User: The target is a DUF5640 domain-containing protein from Bacteroidales.

Target sequence: MKNILFTLFAILILTSCSKDEEDWTELNSNNIIGYWSTGIEGTHKLLSFDEDGTGSFGIYSNATPISFQMFDYKIEEGRIYIYDVYPDEKTPYYLDCKISGTTLKVETGSEAGTYKKQK

Starting minibinder: PSLYEILKARAKSLYREGKILRKRKREVEAAGGEDAPAQLAAIEKQMKSVLKQHAETYGQLAKLAALEAQQ

Folding the sequences together gives this model.
């Protein structure tokens, strides 16, 4: 009986290993383009990056924005450099993040979270 | 045009309008003068309206894109 439980536990551990840790790729100006969301209901975060070098970040309760900002961005050495933040001017900063296909993980800051690409 | 394309065009237009208002705010702040407080108040009112519309439009875009991905 213990061998069966150990085998099931080992299988669960192996299947629980995140492929995201092994499949992370370098962030670039092509793979970041789109709309990224941590969800579509409740409290969730939305990031957008457009090909014209503009973007936005918002925190929403369902469809209602709680906070929202627009920004310009560029990719520098695999990092996202955020500047010209509106409406509140902020000192330029970097988003520390990594990407795997349609998953974007932002490590720190108010934008922190795991996002799925919407389009 | 699709609803998605309409909303995307509106979001881009609102973004551009917000950038123009931010530029005007910076210009009024730099110039100063006796009328600056009134000019800044008017600009801020316009910026709040644009920001609200942009945030609502963008939220609708993301929700629409998510629902279409489920189809």
């Amino acid at each position: 009986m213990k061998n069966i439980l150990f085998t099931l536990f080992a299988i669960l551990i192996l299947t629980s290993c995140s492929k995201d840790e092994e499949d992370w790729t370098e962030l670039n100006s092509n793979n970041i383009i789109g709309y990224w969301s941590t969800g579509i209901e409740g409290t969730h975060k939305l990031l957008s990056f457009d090909e014209d070098g503009t973007g936005s970040f918002g925190i929403y309760s369902n469809a209602t924005p709680i906070s929202f900002q627009m920004f310009d961005y560029k990719i520098e050495e695999g990092r996202i450099y955020i500047y010209d933040v509106y409406p509140d001017e902020k000192t330029p900063y970097y988003l520390d993040c990594k990407i795997s296909g349609t998953t974007l993980k932002v490590e720190t800051g108010s934008e922190a979270g795991t996002y799925k690409k919407q389009k | 045009p699709s609803l998605y394309e309409i909303l995307k065009a509106r979001a881009k237009s609102l973004y551009r309008e917000g950038k123009i208002l931010r530029k005007r705010k910076r210009e009024v702040e730099a110039a100063g003068g006796e009328d600056a407080p009134a000019q800044l108040a008017a600009i801020e009112k316009q910026m709040k309206s644009v920001l609200k519309q942009h945030a609502e439009t963008y939220g609708q875009l993301a929700k629409l894109a998510a629902l279409e991905a489920q189809q």

Model: All structures and binding outcomes here are computed predictions, not assay measurements.

User: True or false: compared with the starting binder, Y4→R/E29→R changes predicted binding very little.

Model: False; predicted binding improves greatly. In the binder's first helix, R4 rests against target K119 as Y4 does, while R29 forms a salt bridge with target E89, where E29 has no steady partner. Binder R22 also replaces K19 in pairing with target D72. Neither substitution can be credited alone. Both carry forward into the template, the best design so far, on which each new variant is built.

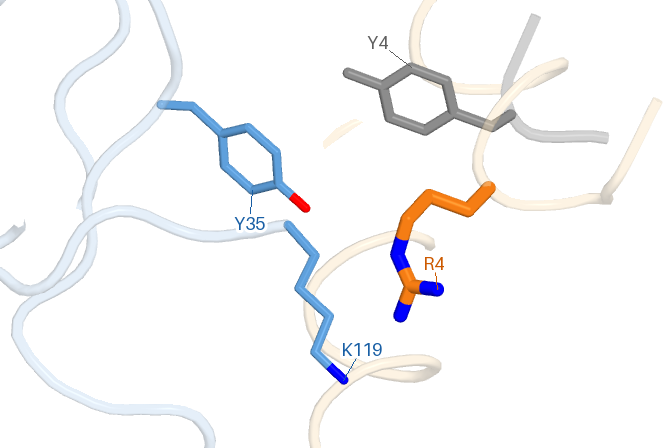
Y4→R near target Y35 and K119, with the old side chain gray, the new one orange and target residues blue. Here and below, any dashes link polar atoms that lie close in one sampled model; some don't hold up in repeat predictions, and the text doesn't count them.

User: Does M47→F render the binder less effective at binding the target?

Model: Yes, far less effective in the prediction. M47, in the binder's second helix, lies against target Y86. Phenylalanine also reaches target M70 and P87, but binder E44 loses its hold on Y86, and binder K25 its salt bridge to target E89. A rigid ring may fit here less well than flexible methionine, which stays.

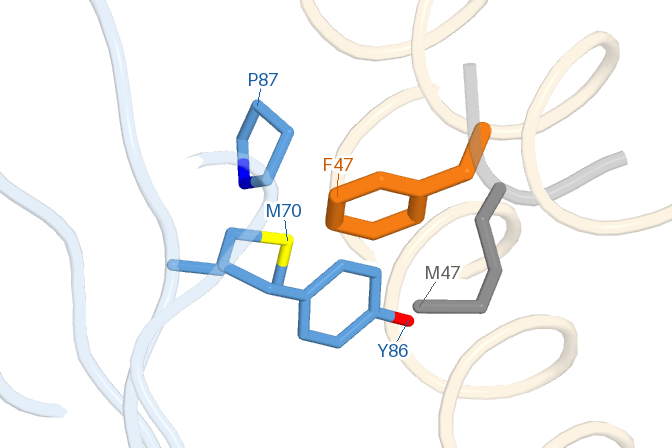
M47→F with target M70, Y86 and P87.

User: Should I expect R22→E/Y58→W to leave binding intact, or change it?

Model: Expect a large change for the worse. Binder R22 forms salt bridges with target D72 and D84; glutamate brings a like charge toward those acids and only touches target Y86. At binder position 58, tryptophan keeps contact with target L46 and S48 but loses Y35, F68 and the hydrogen bond to S48. Either substitution could be responsible, and neither is kept.

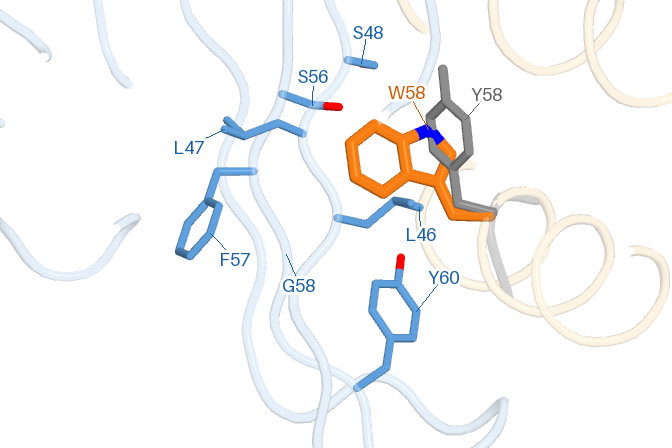
Y58→W with target L46, S48, S56 and Y60.

User: True or false: Y58→H makes little difference to the template's predicted binding.

Model: False; predicted binding deteriorates sharply. Histidine still meets target Y35, L46 and F68, but loses both packing and hydrogen bonding with S48. Since tryptophan also lacks that bond, tyrosine's pairing of a ring with a well-placed hydroxyl probably matters. The template keeps Y58.

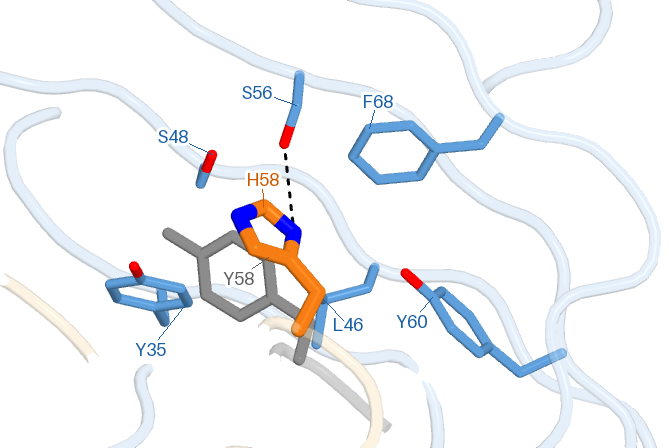
Y58→H with target Y35, L46, S48 and F68.

User: Does M47→Y make the binder less effective?

Model: Yes, modelled binding is much weaker. Tyrosine leans on target Y86 as methionine does, and the bridge from binder K25 to target E89 again disappears. The contacts hardly explain so large a drop, but both aromatic replacements suggest a poor fit for rings. M47 remains.

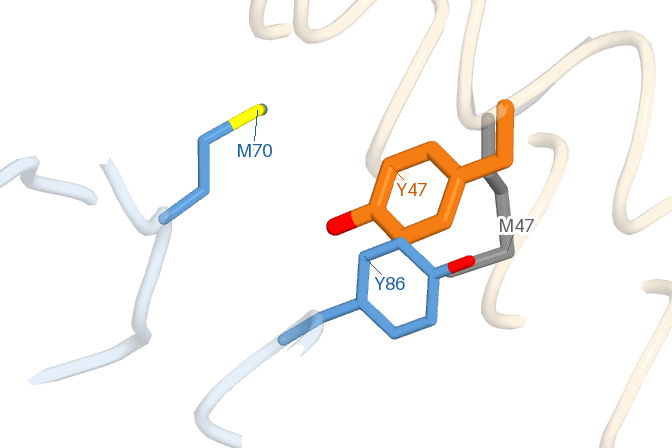
M47→Y with target M70 and Y86.

User: Should I expect A62→F to preserve binding, or change it?

Model: Change it, for the better, according to the prediction. In the binder's second helix, A62 only grazes target I40, H44 and N62. Phenylalanine settles against target S37, I40, H44, L46 and Y60, plausibly filling a largely hydrophobic hollow that a methyl group leaves open. F62 joins the template.

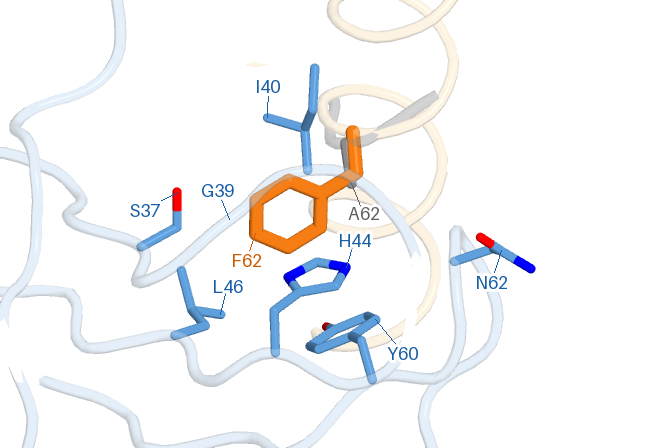
A62→F with target S37, I40, H44, L46 and Y60.

User: True or false: G59→N barely alters predicted binding.

Model: False; it is predicted to deteriorate greatly. Binder G59 sits lightly against target Y60 and A63. Asparagine adds a hydrogen bond to the A63 backbone, but on the other helix, binder K12, Y15 and K19 lose contacts with target E51, D50 and D52, respectively. Making room for a side chain may shift the whole binder. G59 stays.

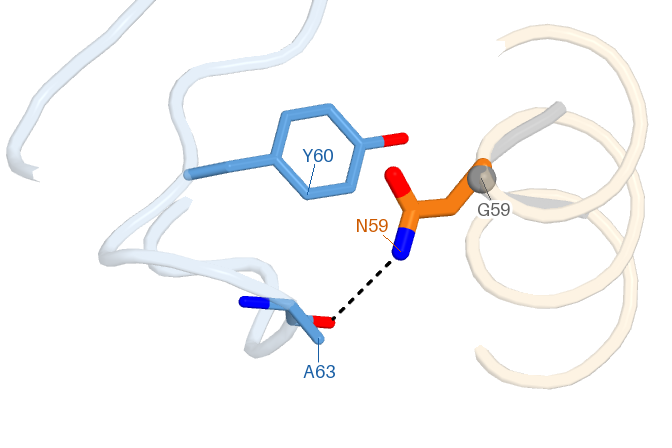
G59→N near target Y60 and A63, with the old binder overlaid on the new pose.

User: Does A55→I weaken binding?

Model: Yes, substantially, in the prediction. Binder A55 nestles against target P65 and F68, and its backbone forms a hydrogen bond with target Y60. Isoleucine retains the packing but loses that bond, perhaps because its branched side chain holds the helix away. The template keeps A55.

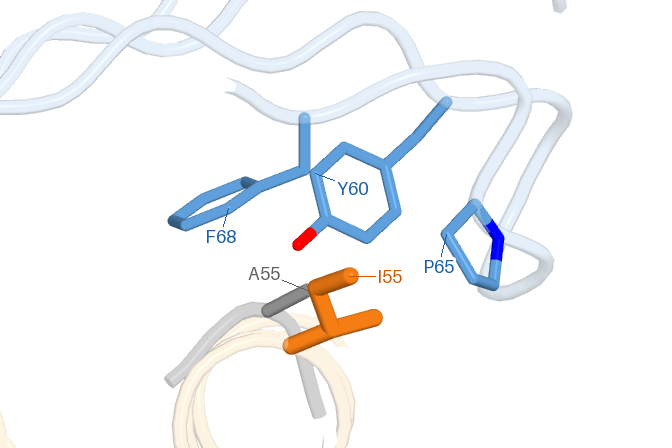
A55→I with target Y60, P65 and F68.

User: Should I expect Y15→A to leave binding intact, or change it?

Model: Expect a change for the better. Binder Y15 forms hydrogen bonds with target S48 and lies against D50, T54 and G55, whereas alanine only brushes D50 and T54. Binder K12 also loses its bridge to D50, but binder K8 gains contact with target Y35, and binder H54 with target M70. Removing the ring may let the helices seat better, though the contacts do not settle this. A15 enters the template.

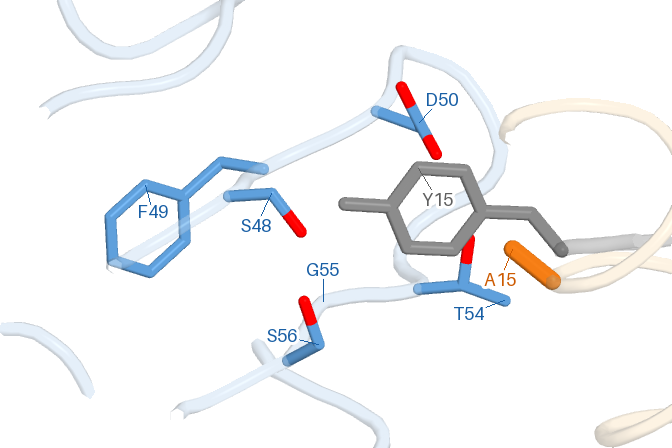
Y15→A with target S48, D50, T54 and G55.

User: True or false: compared with the template, R26→K changes predicted binding very little.

Model: True. Either side chain reaches from the binder's first helix to form a salt bridge with target D84, so lysine's positive charge appears to serve as well as arginine's. R26 stays.

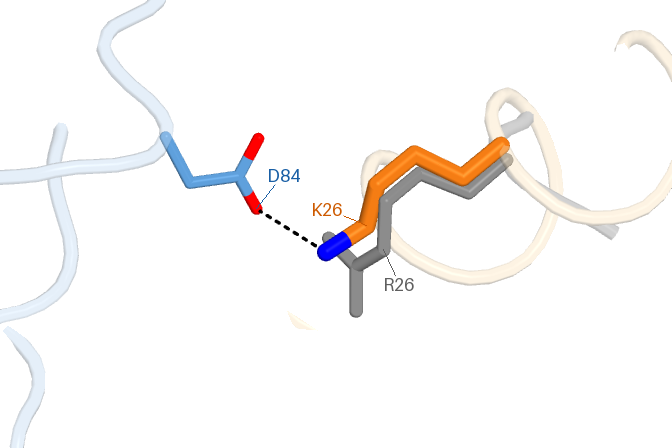
R26→K with target D84.

User: Does L51→K render the binder less effective?

Model: No; it is predicted to be about equally effective. Binder L51 lies among target F68, Q69, M70, Y86 and P87, and lysine keeps all but Q69. Its long hydrocarbon stem probably stands in for leucine. The template is unchanged.

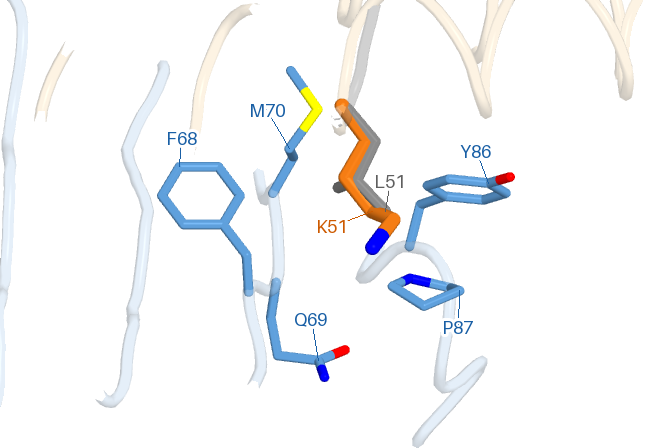
L51→K with target F68, Q69, M70, Y86 and P87.

User: Should I expect K12→R/A65→E to alter binding, or leave it intact?

Model: Leave it essentially intact, by the prediction. Binder K12 pairs with target E51, while arginine merely skims target D50. Late in the second helix, binder position 65 trades packing on target I40 for contact with Q118 and Y35, including a hydrogen bond to the latter. Gains and losses may cancel, or each may be minor. Neither substitution is kept.

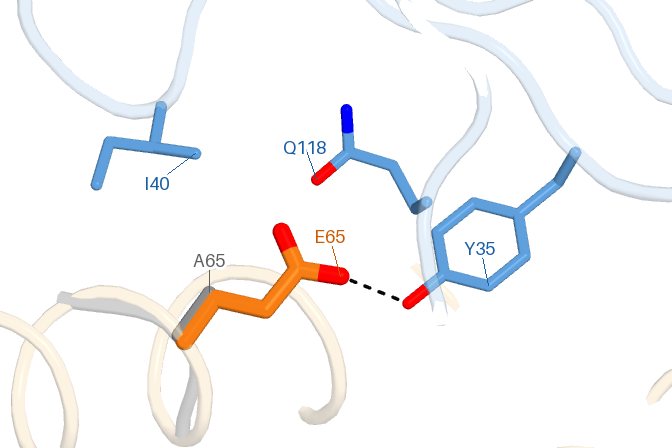
A65→E with target Y35, I40 and Q118.

User: True or false: R29→N has little effect on predicted binding.

Model: True. Binder R29's salt bridge to target E89 disappears, and asparagine finds no lasting partner. That bridge seems dispensable in this template, possibly because binder K25 also pairs with E89. R29 remains.

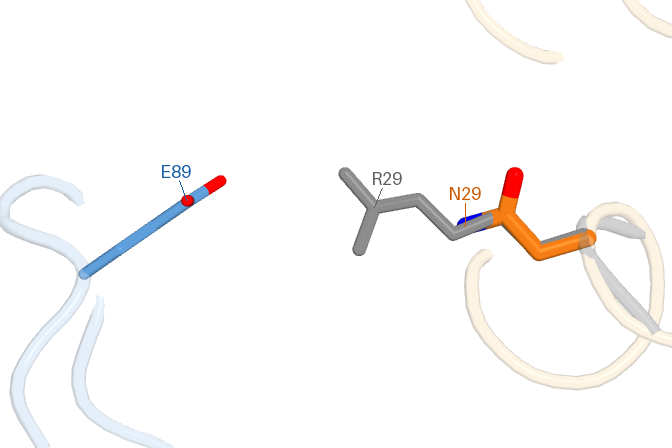
R29→N with target E89.

User: Does L51→Q make the binder less effective?

Model: No; computed binding is about the same. Glutamine maintains leucine's packing against target M70, Y86 and P87, and exchanges that on F68 and Q69 for a hydrogen bond to the F68 backbone. As with lysine, a polar tip seems acceptable on a sufficiently long side chain. L51 stays.

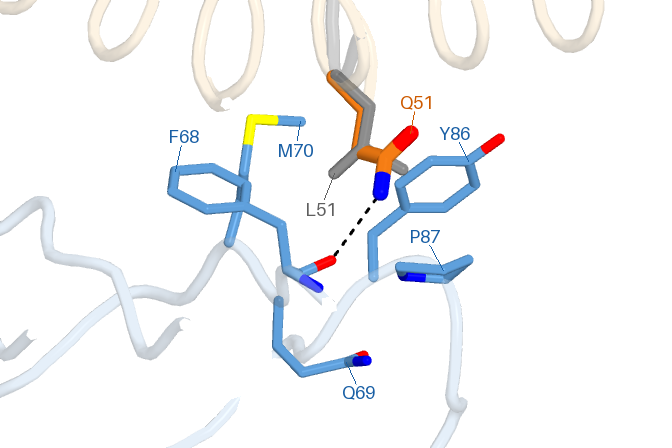
L51→Q with target F68, Q69, M70, Y86 and P87.

User: Should I expect K8→E/A15→S to leave binding intact, or change it?

Model: Expect it to stay about the same. Binder K8 touches target Y35 and K119 and bonds to the K119 backbone; glutamate lets go of K119 but adds a hydrogen bond to Y35. Binder S15, still small, forms a hydrogen bond with target T54, which alanine scarcely reaches. The new bonds bring no net predicted gain, so the template stands.

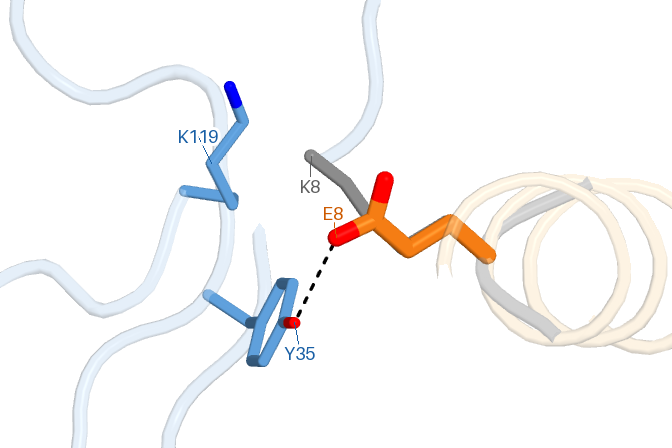
K8→E with target Y35 and K119.

User: True or false: R4→E changes predicted binding very little.

Model: True. Binder R4 rests on target K119 despite their like charges. Glutamate removes that repulsion but makes only glancing contact with target Y35 and K119. This position near the binder's N-terminus appears to tolerate either charge, and R4 is retained.

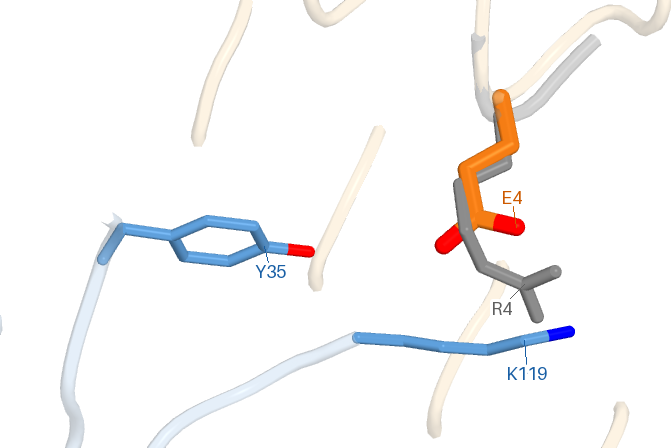
R4→E with target Y35 and K119.

User: Does E44→S weaken binding?

Model: No; the prediction is roughly unchanged. Binder E44, in the second helix, lies against target Y86 and forms a hydrogen bond with it, while the shorter serine hardly reaches it. That interaction apparently contributes little alone. E44 stays.

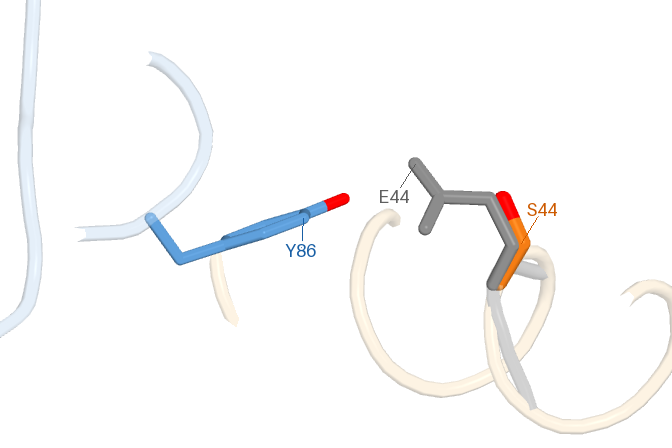
E44→S with target Y86.

User: Should I expect E44→I/E68→W to preserve binding, or change it?

Model: Preserve it, in the prediction. Binder I44 loses glutamate's hydrogen bond to target Y86 and only brushes the ring, and binder position 68 has no stable target contact as either residue. Other contacts lapse too, including binder V50 with target M70, without evident cost. Neither substitution carries forward.

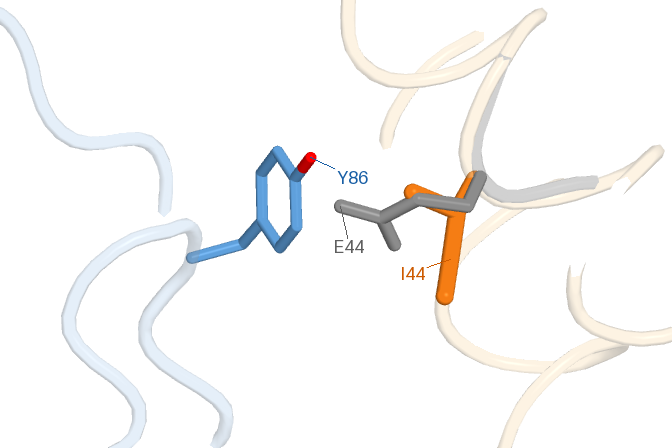
E44→I with target Y86.

User: True or false: K8→R/R29→E leaves predicted binding close to the template's.

Model: True. Binder R8 keeps lysine's packing against target Y35 and K119 but not the backbone hydrogen bond, and binder E29 gives up the bridge to target E89. Neither is kept. With positions 4 and 29 both so tolerant here, the contacts leave the large predicted gain from Y4→R/E29→R unexplained.

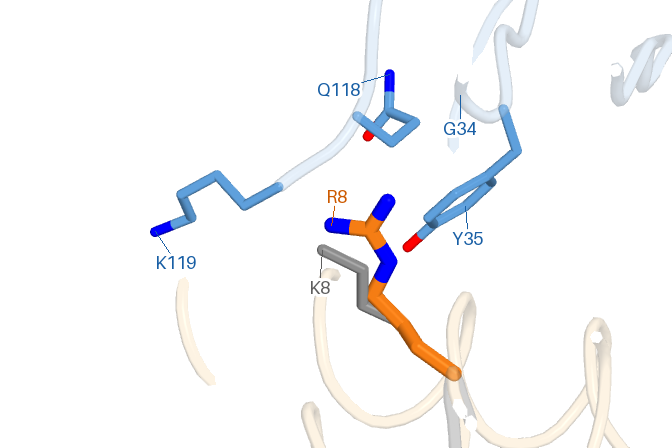
K8→R with target G34, Y35, Q118 and K119.

User: Which design is best overall?

Model: The template carrying Y4→R/Y15→A/E29→R/A62→F. It is predicted to bind far better than the start, and its interface is modelled with confidence.

Final sequence: PSLREILKARAKSLAREGKILRKRKREVRAAGGEDAPAQLAAIEKQMKSVLKQHAETYGQLFKLAALEAQQ

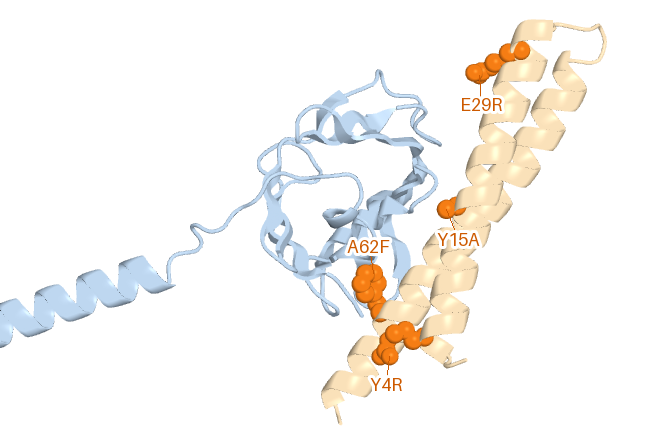
The final complex, with the target pale blue, the binder pale orange and side chains that differ from the start as orange spheres.

User: What does this target want from a binder?

Model: The predictions favor a second helix fitted closely to the target's strands. Binder position 58 prefers tyrosine, packing among target Y35, L46 and F68 and bonding to S48, and position 62 benefits from phenylalanine against target I40, H44, L46 and Y60. Between them and earlier along the binder helix, small G59 and A55 and flexible M47 are favored, while position 51 accepts leucine, lysine or glutamine.

On the first helix, the predictions favor a small residue at 15. Positive side chains at binder 22 and 26 complement the target's acidic D72 and D84 patch, although R22 is never changed alone. Binder positions 4, 29 and 44 are forgiving in the final template.

The predictions argue against aromatic rings at binder 47, added bulk at 55 or 59, loss of the tyrosine at 58 and, less certainly, an acid at 22, even when the new side chain offers an extra contact of its own.